# An antibody Fv against the antitoxin HicB

An aspartate in the middle of a run of acidic loop residues was the landmark of this site on the antitoxin HicB from Rothia. The effects on binding described here, like the structures, came from computation rather than measurement.

Target sequence: MSIPREKLYTYRVEWSEEDQEFVGTVAEFPSLSCLADSSLDALSGIQQVVLQAIDILEEEGKPVPEP

Starting design: VH: QVQLVQSGAEVKKPGASVKVSCKAFGYTFTSAKIHWVRQAPGQGLEWVGWIKPSSGYTKYAQKFQGRVTMTRDTSISTAYMELSRLRSDDTAVYYCARLPKRVAIRALPVWGQGTMVTVSS VL: DIQMTQSPSSVSASVGDRVTIACRASQDINGKLNWYQQRPGKAPQLLIYAAEFLLSGVPSRFSGSGSGTDFTLTINSLQPEDFATYYCQQHYSSPLTFGGGTKLEIK

The predicted pose of the binder on its target:
Amino acid sequence: MSIPREKLYTYRVEWSEEDQEFVGTVAEFPSLSCLADSSLDALSGIQQVVLQAIDILEEEGKPVPEP
Amino acid sequence: QVQLVQSGAEVKKPGASVKVSCKAFGYTFTSAKIHWVRQAPGQGLEWVGWIKPSSGYTKYAQKFQGRVTMTRDTSISTAYMELSRLRSDDTAVYYCARLPKRVAIRALPVWGQGTMVTVSS
Amino acid sequence: DIQMTQSPSSVSASVGDRVTIACRASQDINGKLNWYQQRPGKAPQLLIYAAEFLLSGVPSRFSGSGSGTDFTLTINSLQPEDFATYYCQQHYSSPLTFGGGTKLEIK
Repeated sequence: MSIPREKLYTYRVEWSEEDQEFVGTVAEFPSLSCLADSSLDALSGIQQVVLQAIDILEEEGKPVPEP
Repeated sequence: QVQLVQSGAEVKKPGASVKVSCKAFGYTFTSAKIHWVRQAPGQGLEWVGWIKPSSGYTKYAQKFQGRVTMTRDTSISTAYMELSRLRSDDTAVYYCARLPKRVAIRALPVWGQGTMVTVSS
Repeated sequence: DIQMTQSPSSVSASVGDRVTIACRASQDINGKLNWYQQRPGKAPQLLIYAAEFLLSGVPSRFSGSGSGTDFTLTINSLQPEDFATYYCQQHYSSPLTFGGGTKLEIK
């Protein structure tokens, strides 16, 4: 069994009173975030953002952070 | 096609109020905040505030607190910004925008076409 | 409030030139910086998010870099359609704030 690469990173989901949304973040990509109305959607969303960022970095030949 | 379509240009006298509308197309209106940003002629961009359409919760820049009211009507997927006690320095193009912090493929920023509000005596 | 300072305020350049635009935040914004292009009479268009990630469909001649408080937008070979005003914008905290803009003009 293999786990999809983007699921191996360290994610955090927390409520933001300032934004009135849940905020998904990822330790290895500090500049990325995803806001959503539920914790589950914030987590799913930030994982999708990370997947897209990896694709961009690989297309540009740039290093991808290790989990 | 994701779109934000704004109401037409307005000319107002000092002391009046203006209400600009922003109708959303092509996505679930309640799924993202609507931001309002203005731009005075020849000047940069200035954030006015946002509304969360699902709850009606708002946040305003301190400069506009007490003069701006943002509302929405979810039945017609429309956000509104009302600015009262207008002054000549409120003359600007007012944009609504969907500015998600997540800029992934499916949550791209979308800007309305802008609404010119002119305040003159 | 986080102040965003852009420099220069304007640049005069020719097609084919390389141009670099700087943006400085008054505090660390954790890379949460967008770059926008605005053509006259049009709404701003996003080019780069999270300091370095090009939006799909944006030409590869655009690149973004920086961290902490100092960020740059680079256009490596100017094309006629690149003459516009460019804004940086932080989305780290409220209020969202924009740089003052950099107008890129044809020489």

Numbering is sequential along each chain. Binder residues carry H: for heavy or L: for light, and target residues have no prefix.

At the start, that aspartate, Asp19, formed salt bridges with H:Lys33 and H:Lys101 and lay against H:Trp50. The light chain met the Pro30–Ser31 loop and a hydrophobic patch of Leu32, Ala53, Ile56 and Leu57. Each trial was made on, and compared with, the working design, meaning the best so far.

## The light chain at Ser31

Trial 1 swapped L:Ala50 to Lys and L:Leu54 to Ile, and was predicted to be severely damaging. The alanine had rested on Ser31, while the leucine only grazed Ile56. The variant could not be placed reliably, so its contacts were unknown.

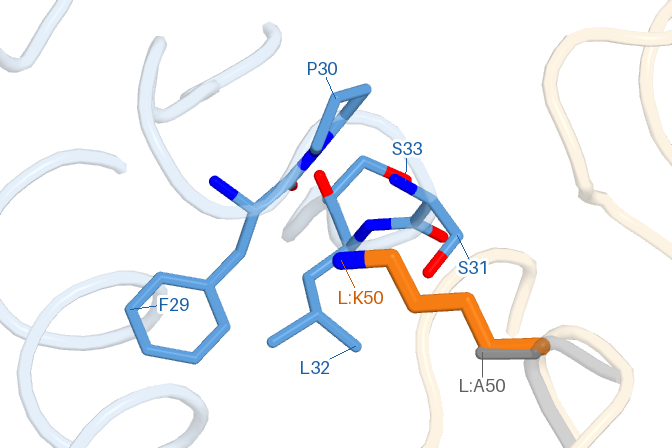
L:Ala50 to Lys near Pro30, Ser31 and Leu32, laid onto the earlier pose, with the old side chain gray, the new one orange and target residues blue. Here and below, any dashes link polar atoms that lie close in one sampled model; the text goes by what most predictions agree on, which may be fewer bonds.

In trial 2, L:Ala50 to Arg alone was also predicted to be severely damaging. Again no trustworthy pose emerged. The space against Ser31 probably suited a methyl group but not a long, charged side chain.

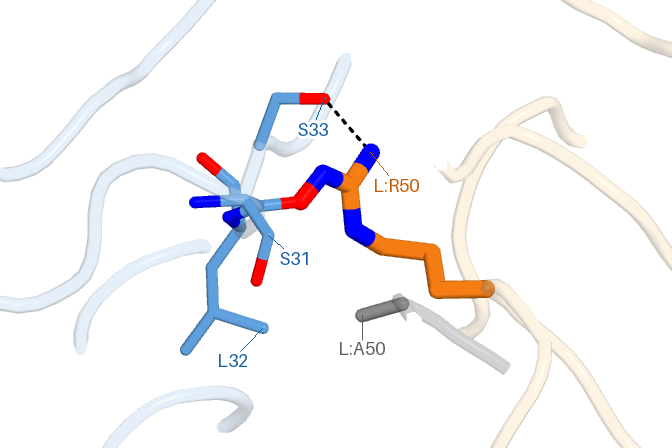
L:Ala50 to Arg beside Ser31, Leu32 and Ser33.

## CDR-H1 at the acidic loop

H:Lys33 to Tyr, in trial 3, was predicted to be tolerated. Tyrosine gave up the salt bridges to Asp19 and Glu21 but kept the hydrogen bond to the Asp19 backbone and the packing against Glu21, suggesting that charge was dispensable here. With no gain, the swap was not kept.

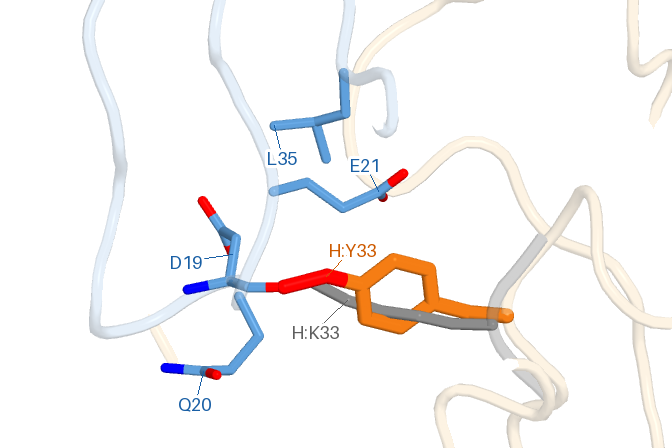
H:Lys33 to Tyr beside Asp19, Gln20 and Glu21.

Trial 4 paired H:Lys33 to Tyr with H:Arg102 to Gly, and the prediction was again neutral. Glycine lost the arginine's contact with Cys34, perhaps offset by a new main-chain hydrogen bond between H:Val103 and Ser33. The working design stayed as it was.

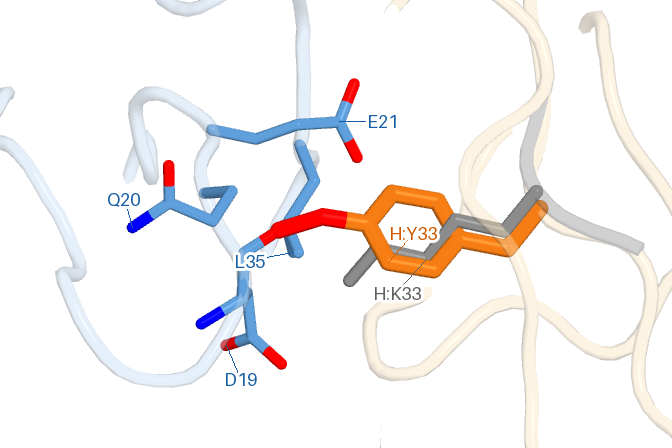
H:Lys33 to Tyr with Asp19, Glu21 and Leu35.

## The helix face and the Pro30 loop

Trial 5 changed H:Arg106 to Leu and L:Asn30 to Ser, a pair predicted to be advantageous. The arginine had found no lasting partner, whereas leucine settled against Gly45, Gln48 and Val49 on the target helix. Serine lost the asparagine's hydrogen bond to the Pro30 backbone, so the new nonpolar packing seemed the likelier benefit, though it was not isolated. Both swaps were carried forward.

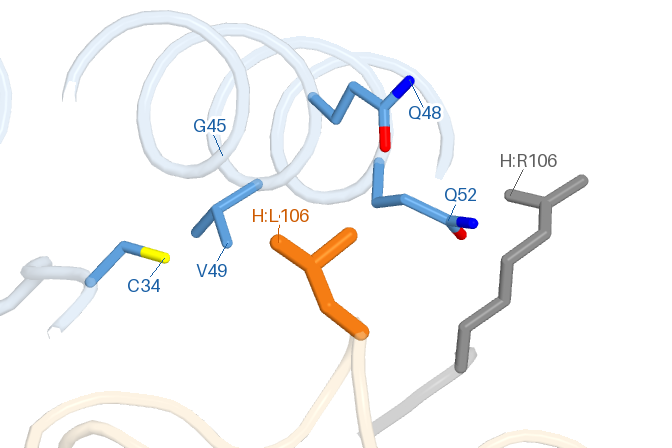
H:Arg106 to Leu beside Gly45, Gln48 and Val49.

H:Ile105 to Val with H:Leu108 to Ala, in trial 6, was predicted to be tolerated and was not kept. Valine still lay on Gln52 and also touched Val49, while neither residue at H:108 steadily engaged the target.

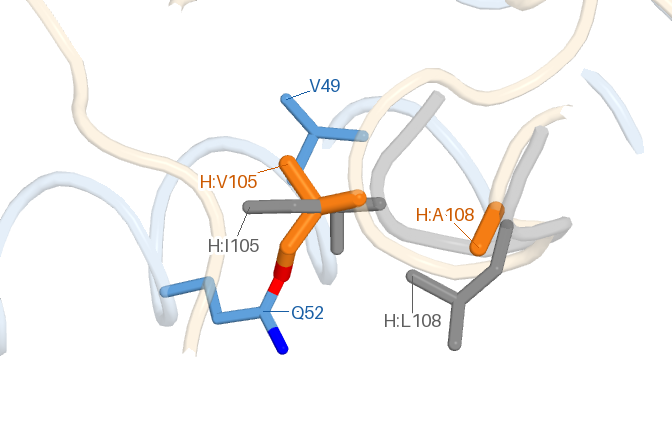
H:Ile105 to Val and H:Leu108 to Ala, with Val49 and Gln52.

For trial 7, L:Lys32 to Tyr, the predicted effect was strongly damaging. Tyrosine preserved the bond to the Pro30 backbone and the Ser31 contact and added Leu32, while H:Lys33 stopped packing against Glu21. These small shifts hardly explained the result; losing a positive charge near an acidic target may have mattered.

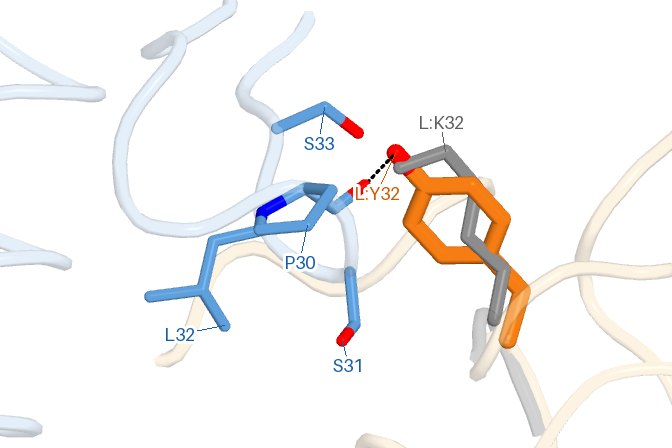
L:Lys32 to Tyr beside Pro30, Ser31 and Leu32.

## The heavy chain along the strands

Trial 8 swapped H:Lys52 to Arg and H:Arg102 to Lys, and was predicted to be very damaging despite conserving charge. H:Lys52 had bonded to the Gln20 backbone and paired with Asp37. Arginine turned instead to Asp19 and Glu21, apparently competing with H:Lys33, which lost its backbone hydrogen bond and its Glu21 salt bridge. At H:102, lysine kept a contact with Leu35 and added Ser33.

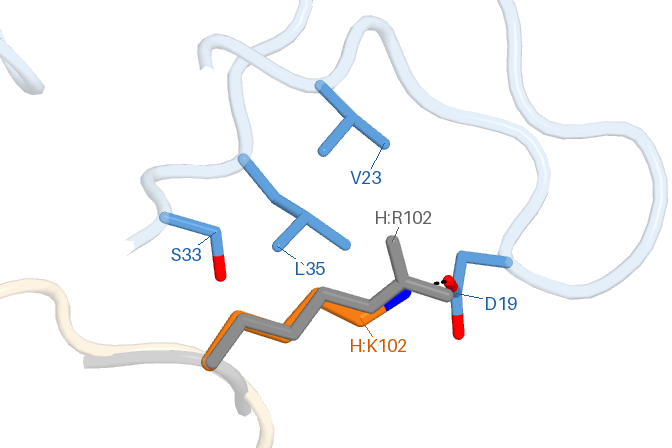
H:Arg102 to Lys near Ser33 and Leu35.

Trial 9 combined H:Leu99 to Phe, H:Val103 to Tyr and L:Pro95 to Ser, which together were predicted to be advantageous. Their own contacts explained little: H:99 remained without a steady partner, tyrosine traded valine's packing on Ser33 and Val49 for glancing contacts, and serine just reached Glu18.

Elsewhere, H:Leu106 left Val49, but H:Lys59 gained a salt bridge to Glu18, and H:Lys101 gained packing against Glu21 and a main-chain hydrogen bond with Leu35. The swaps may have acted indirectly, by reshaping the loops. All three entered the working design.

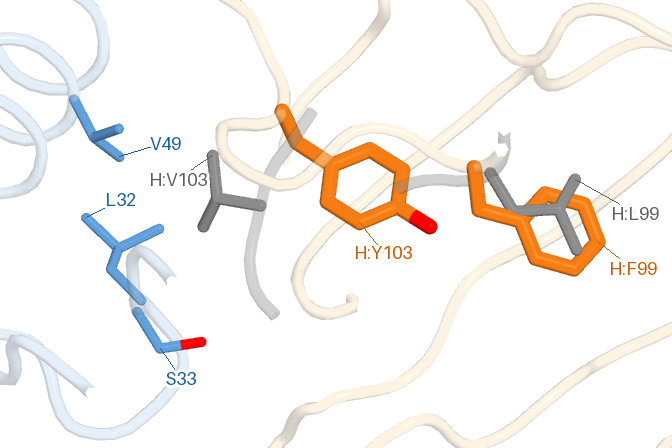
H:Val103 to Tyr and H:Leu99 to Phe, with Leu32, Ser33 and Val49.

## CDR-H2 around Gln20

H:Tyr57 to Leu and L:Leu54 to Phe, in trial 10, were predicted to be highly damaging. Leucine still met Gln20, and phenylalanine leaned on Glu60. However, H:Trp50 came off Asp19, and H:Lys101 lost its Glu21 packing and a salt bridge to Asp37, suggesting a wider loosening around the acidic residues.

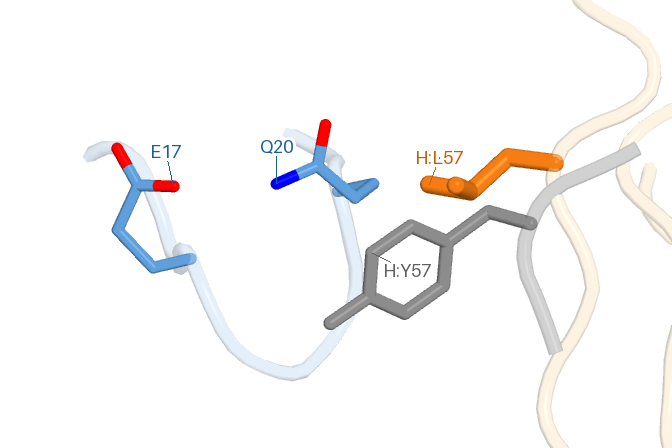
H:Tyr57 to Leu beside Glu17 and Gln20.

Trial 11, H:Trp50 to Arg with H:Lys52 to Glu, was likewise predicted to do heavy damage. Arginine made a salt bridge to Asp19 but gave up the indole's broad packing against Asp19 and Gln20. Glutamate lost the lysine's bonds to Gln20 and Asp37 and put a negative charge near Glu21, where repulsion was likely. H:Lys33 also lost its bond to the Asp19 backbone.

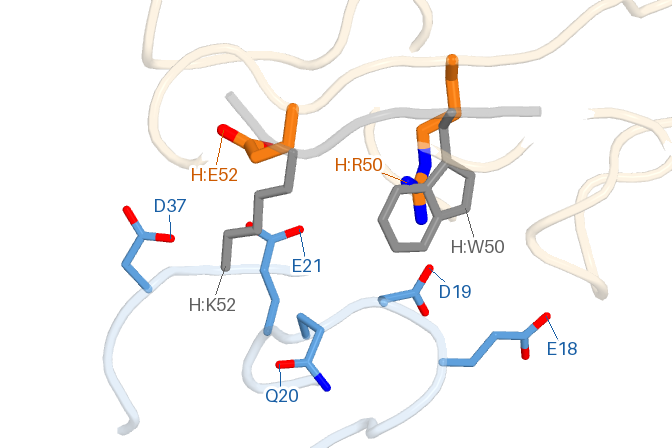
H:Trp50 to Arg and H:Lys52 to Glu among Asp19, Gln20, Glu21 and Asp37.

In trial 12, H:Lys52 to Ser and H:Tyr103 to Trp were predicted to be damaging. Neither new residue held on to the target. Since the tyrosine had only brushed the helix, the likelier cost was serine being too short to bridge Gln20 and Asp37.

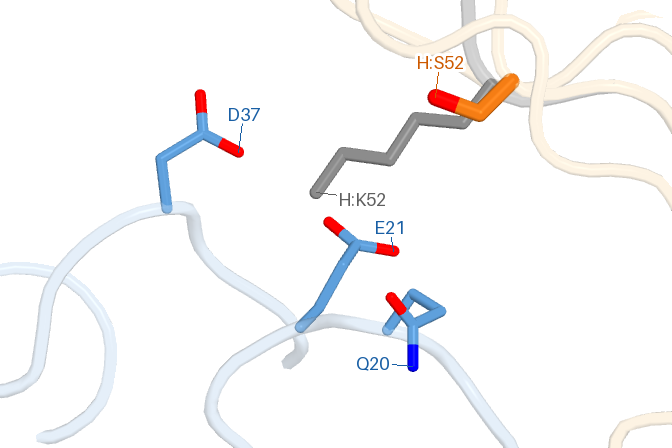
H:Lys52 to Ser with Gln20, Glu21 and Asp37.

## Cys34 and the target loops

Trial 13 took H:Arg102 to Ile and L:Ala50 to His, with a severely damaging predicted effect. The old residues had lain against Cys34 and Gly45, and against Ser31, respectively; the variant gave no dependable pose. Crowding at L:50 would fit trials 1 and 2, although isoleucine may have contributed.

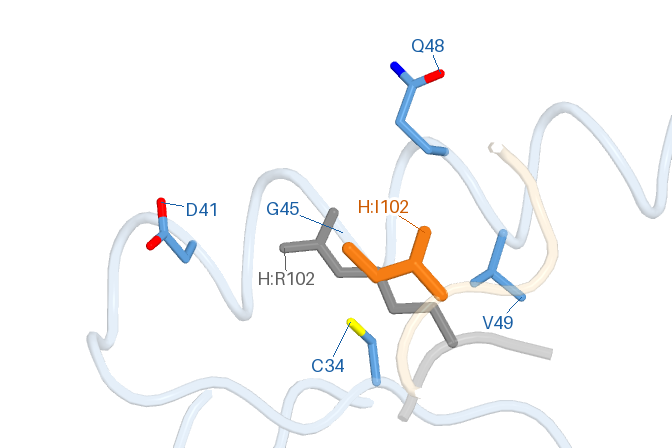
H:Arg102 to Ile near Cys34, Gly45 and Val49.

H:Lys33 to Gly and L:Ser30 to Asp made up trial 14, predicted to be strongly damaging. Glycine lost both salt bridges and, unlike the earlier tyrosine, the hydrogen bond to the Asp19 backbone. Aspartate skimmed Pro30 and Ser31 as serine had, but brought negative charge toward an acidic protein. Either swap could have been costly.

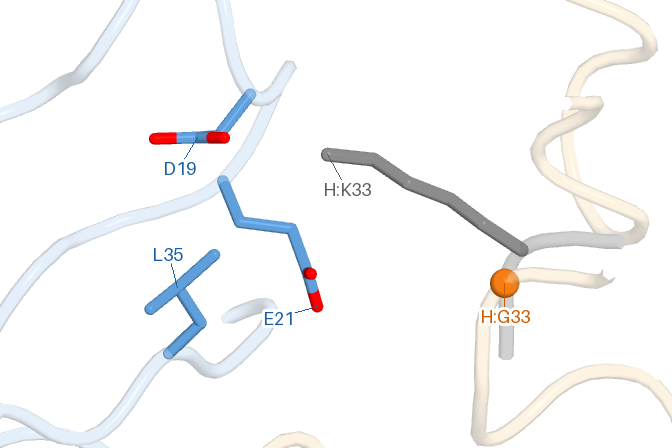
H:Lys33 to Gly beside Asp19, Glu21 and Leu35.

## The patch around Ile56

Trial 15 swapped H:Tyr57 to Arg and L:Phe53 to Trp, and was predicted to be very damaging. Arginine stayed on Gln20, and tryptophan covered the same hydrophobic patch plus Phe29. As in trial 10, H:Trp50 lost Asp19, hinting that H:Tyr57 helped position it.

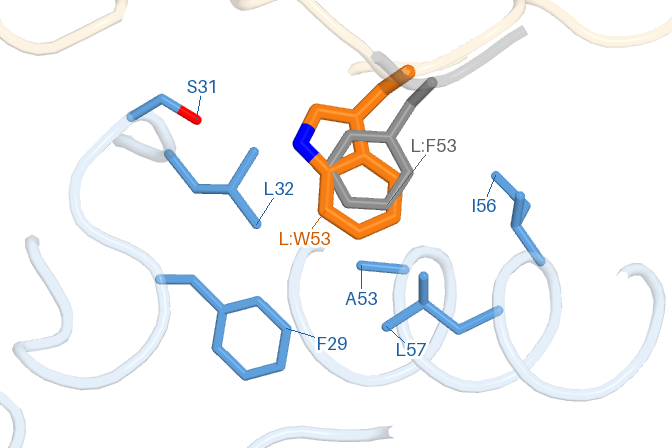
L:Phe53 to Trp among Phe29, Leu32, Ala53, Ile56 and Leu57.

In trial 16, L:Lys32 to Ala, L:Phe53 to Leu and L:Ser94 to Ala were together predicted to be damaging. Each removed something: the Pro30 and Ser31 contacts, the reach to Leu32, and the hydrogen bonds to Glu18, respectively. The H:Lys59 salt bridge also went, and new hydrogen bonds from L:Ser30 and L:Gly31 apparently did not compensate.

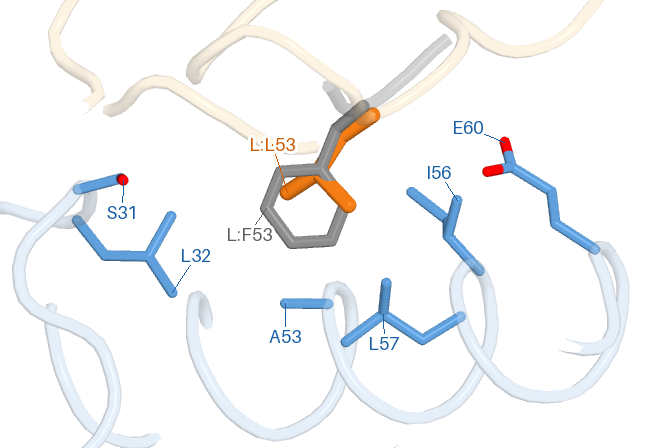
L:Phe53 to Leu with Leu32, Ala53, Ile56 and Leu57.

Trial 17 changed only H:Ile105 to Lys, which was predicted to be advantageous and was kept. Lysine retained the main-chain hydrogen bond and packing with Gln52 and extended to Ile56, while H:Arg102 picked up Val49. Its longer aliphatic stem probably helped; its charge may also have suited the target, though it formed no salt bridge.

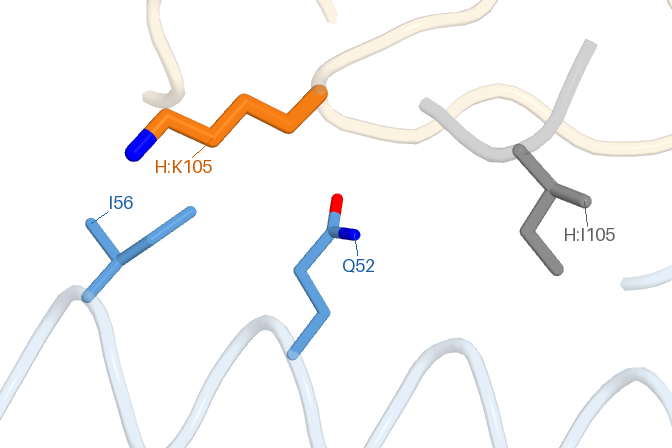
H:Ile105 to Lys beside Gln52 and Ile56, with the old binder laid onto the new pose.

## The whole interface

The best design carried H:Leu99 to Phe, H:Val103 to Tyr, H:Ile105 to Lys, H:Arg106 to Leu, L:Asn30 to Ser and L:Pro95 to Ser. It was predicted to be far better than the start, with a confidently modelled interface.

Final design: VH: QVQLVQSGAEVKKPGASVKVSCKAFGYTFTSAKIHWVRQAPGQGLEWVGWIKPSSGYTKYAQKFQGRVTMTRDTSISTAYMELSRLRSDDTAVYYCARFPKRYAKLALPVWGQGTMVTVSS VL: DIQMTQSPSSVSASVGDRVTIACRASQDISGKLNWYQQRPGKAPQLLIYAAEFLLSGVPSRFSGSGSGTDFTLTINSLQPEDFATYYCQQHYSSSLTFGGGTKLEIK

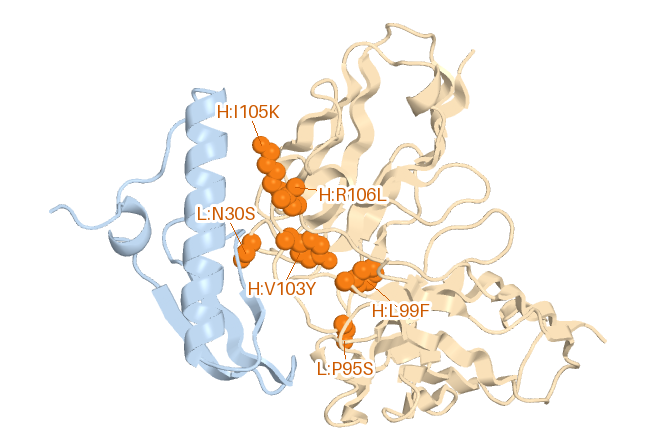
The final complex, with the target pale blue, the binder pale orange and side chains that differ from the start as orange spheres.

Around the acidic loop and strands, the predictions favored lysines at H:52, H:59 and H:101, with aromatic rings at H:50 and H:57 against Gln20. H:33 accepted lysine or tyrosine, both able to donate a hydrogen bond to the Asp19 backbone. On the light chain they favored a small residue at L:50, lysine at L:32, phenylalanine at L:53 on the hydrophobic patch, and serine at L:94 for Glu18.

Along the helix they favored lysine at H:105 and, less certainly, leucine at H:106, whose packing did not persist in the final model. Many of these preferences rested on combined swaps. The clearest things to avoid were a long, charged side chain at L:50 and tyrosine at L:32, and every variant that replaced H:Lys52 or added an acidic residue was also predicted to bind less well.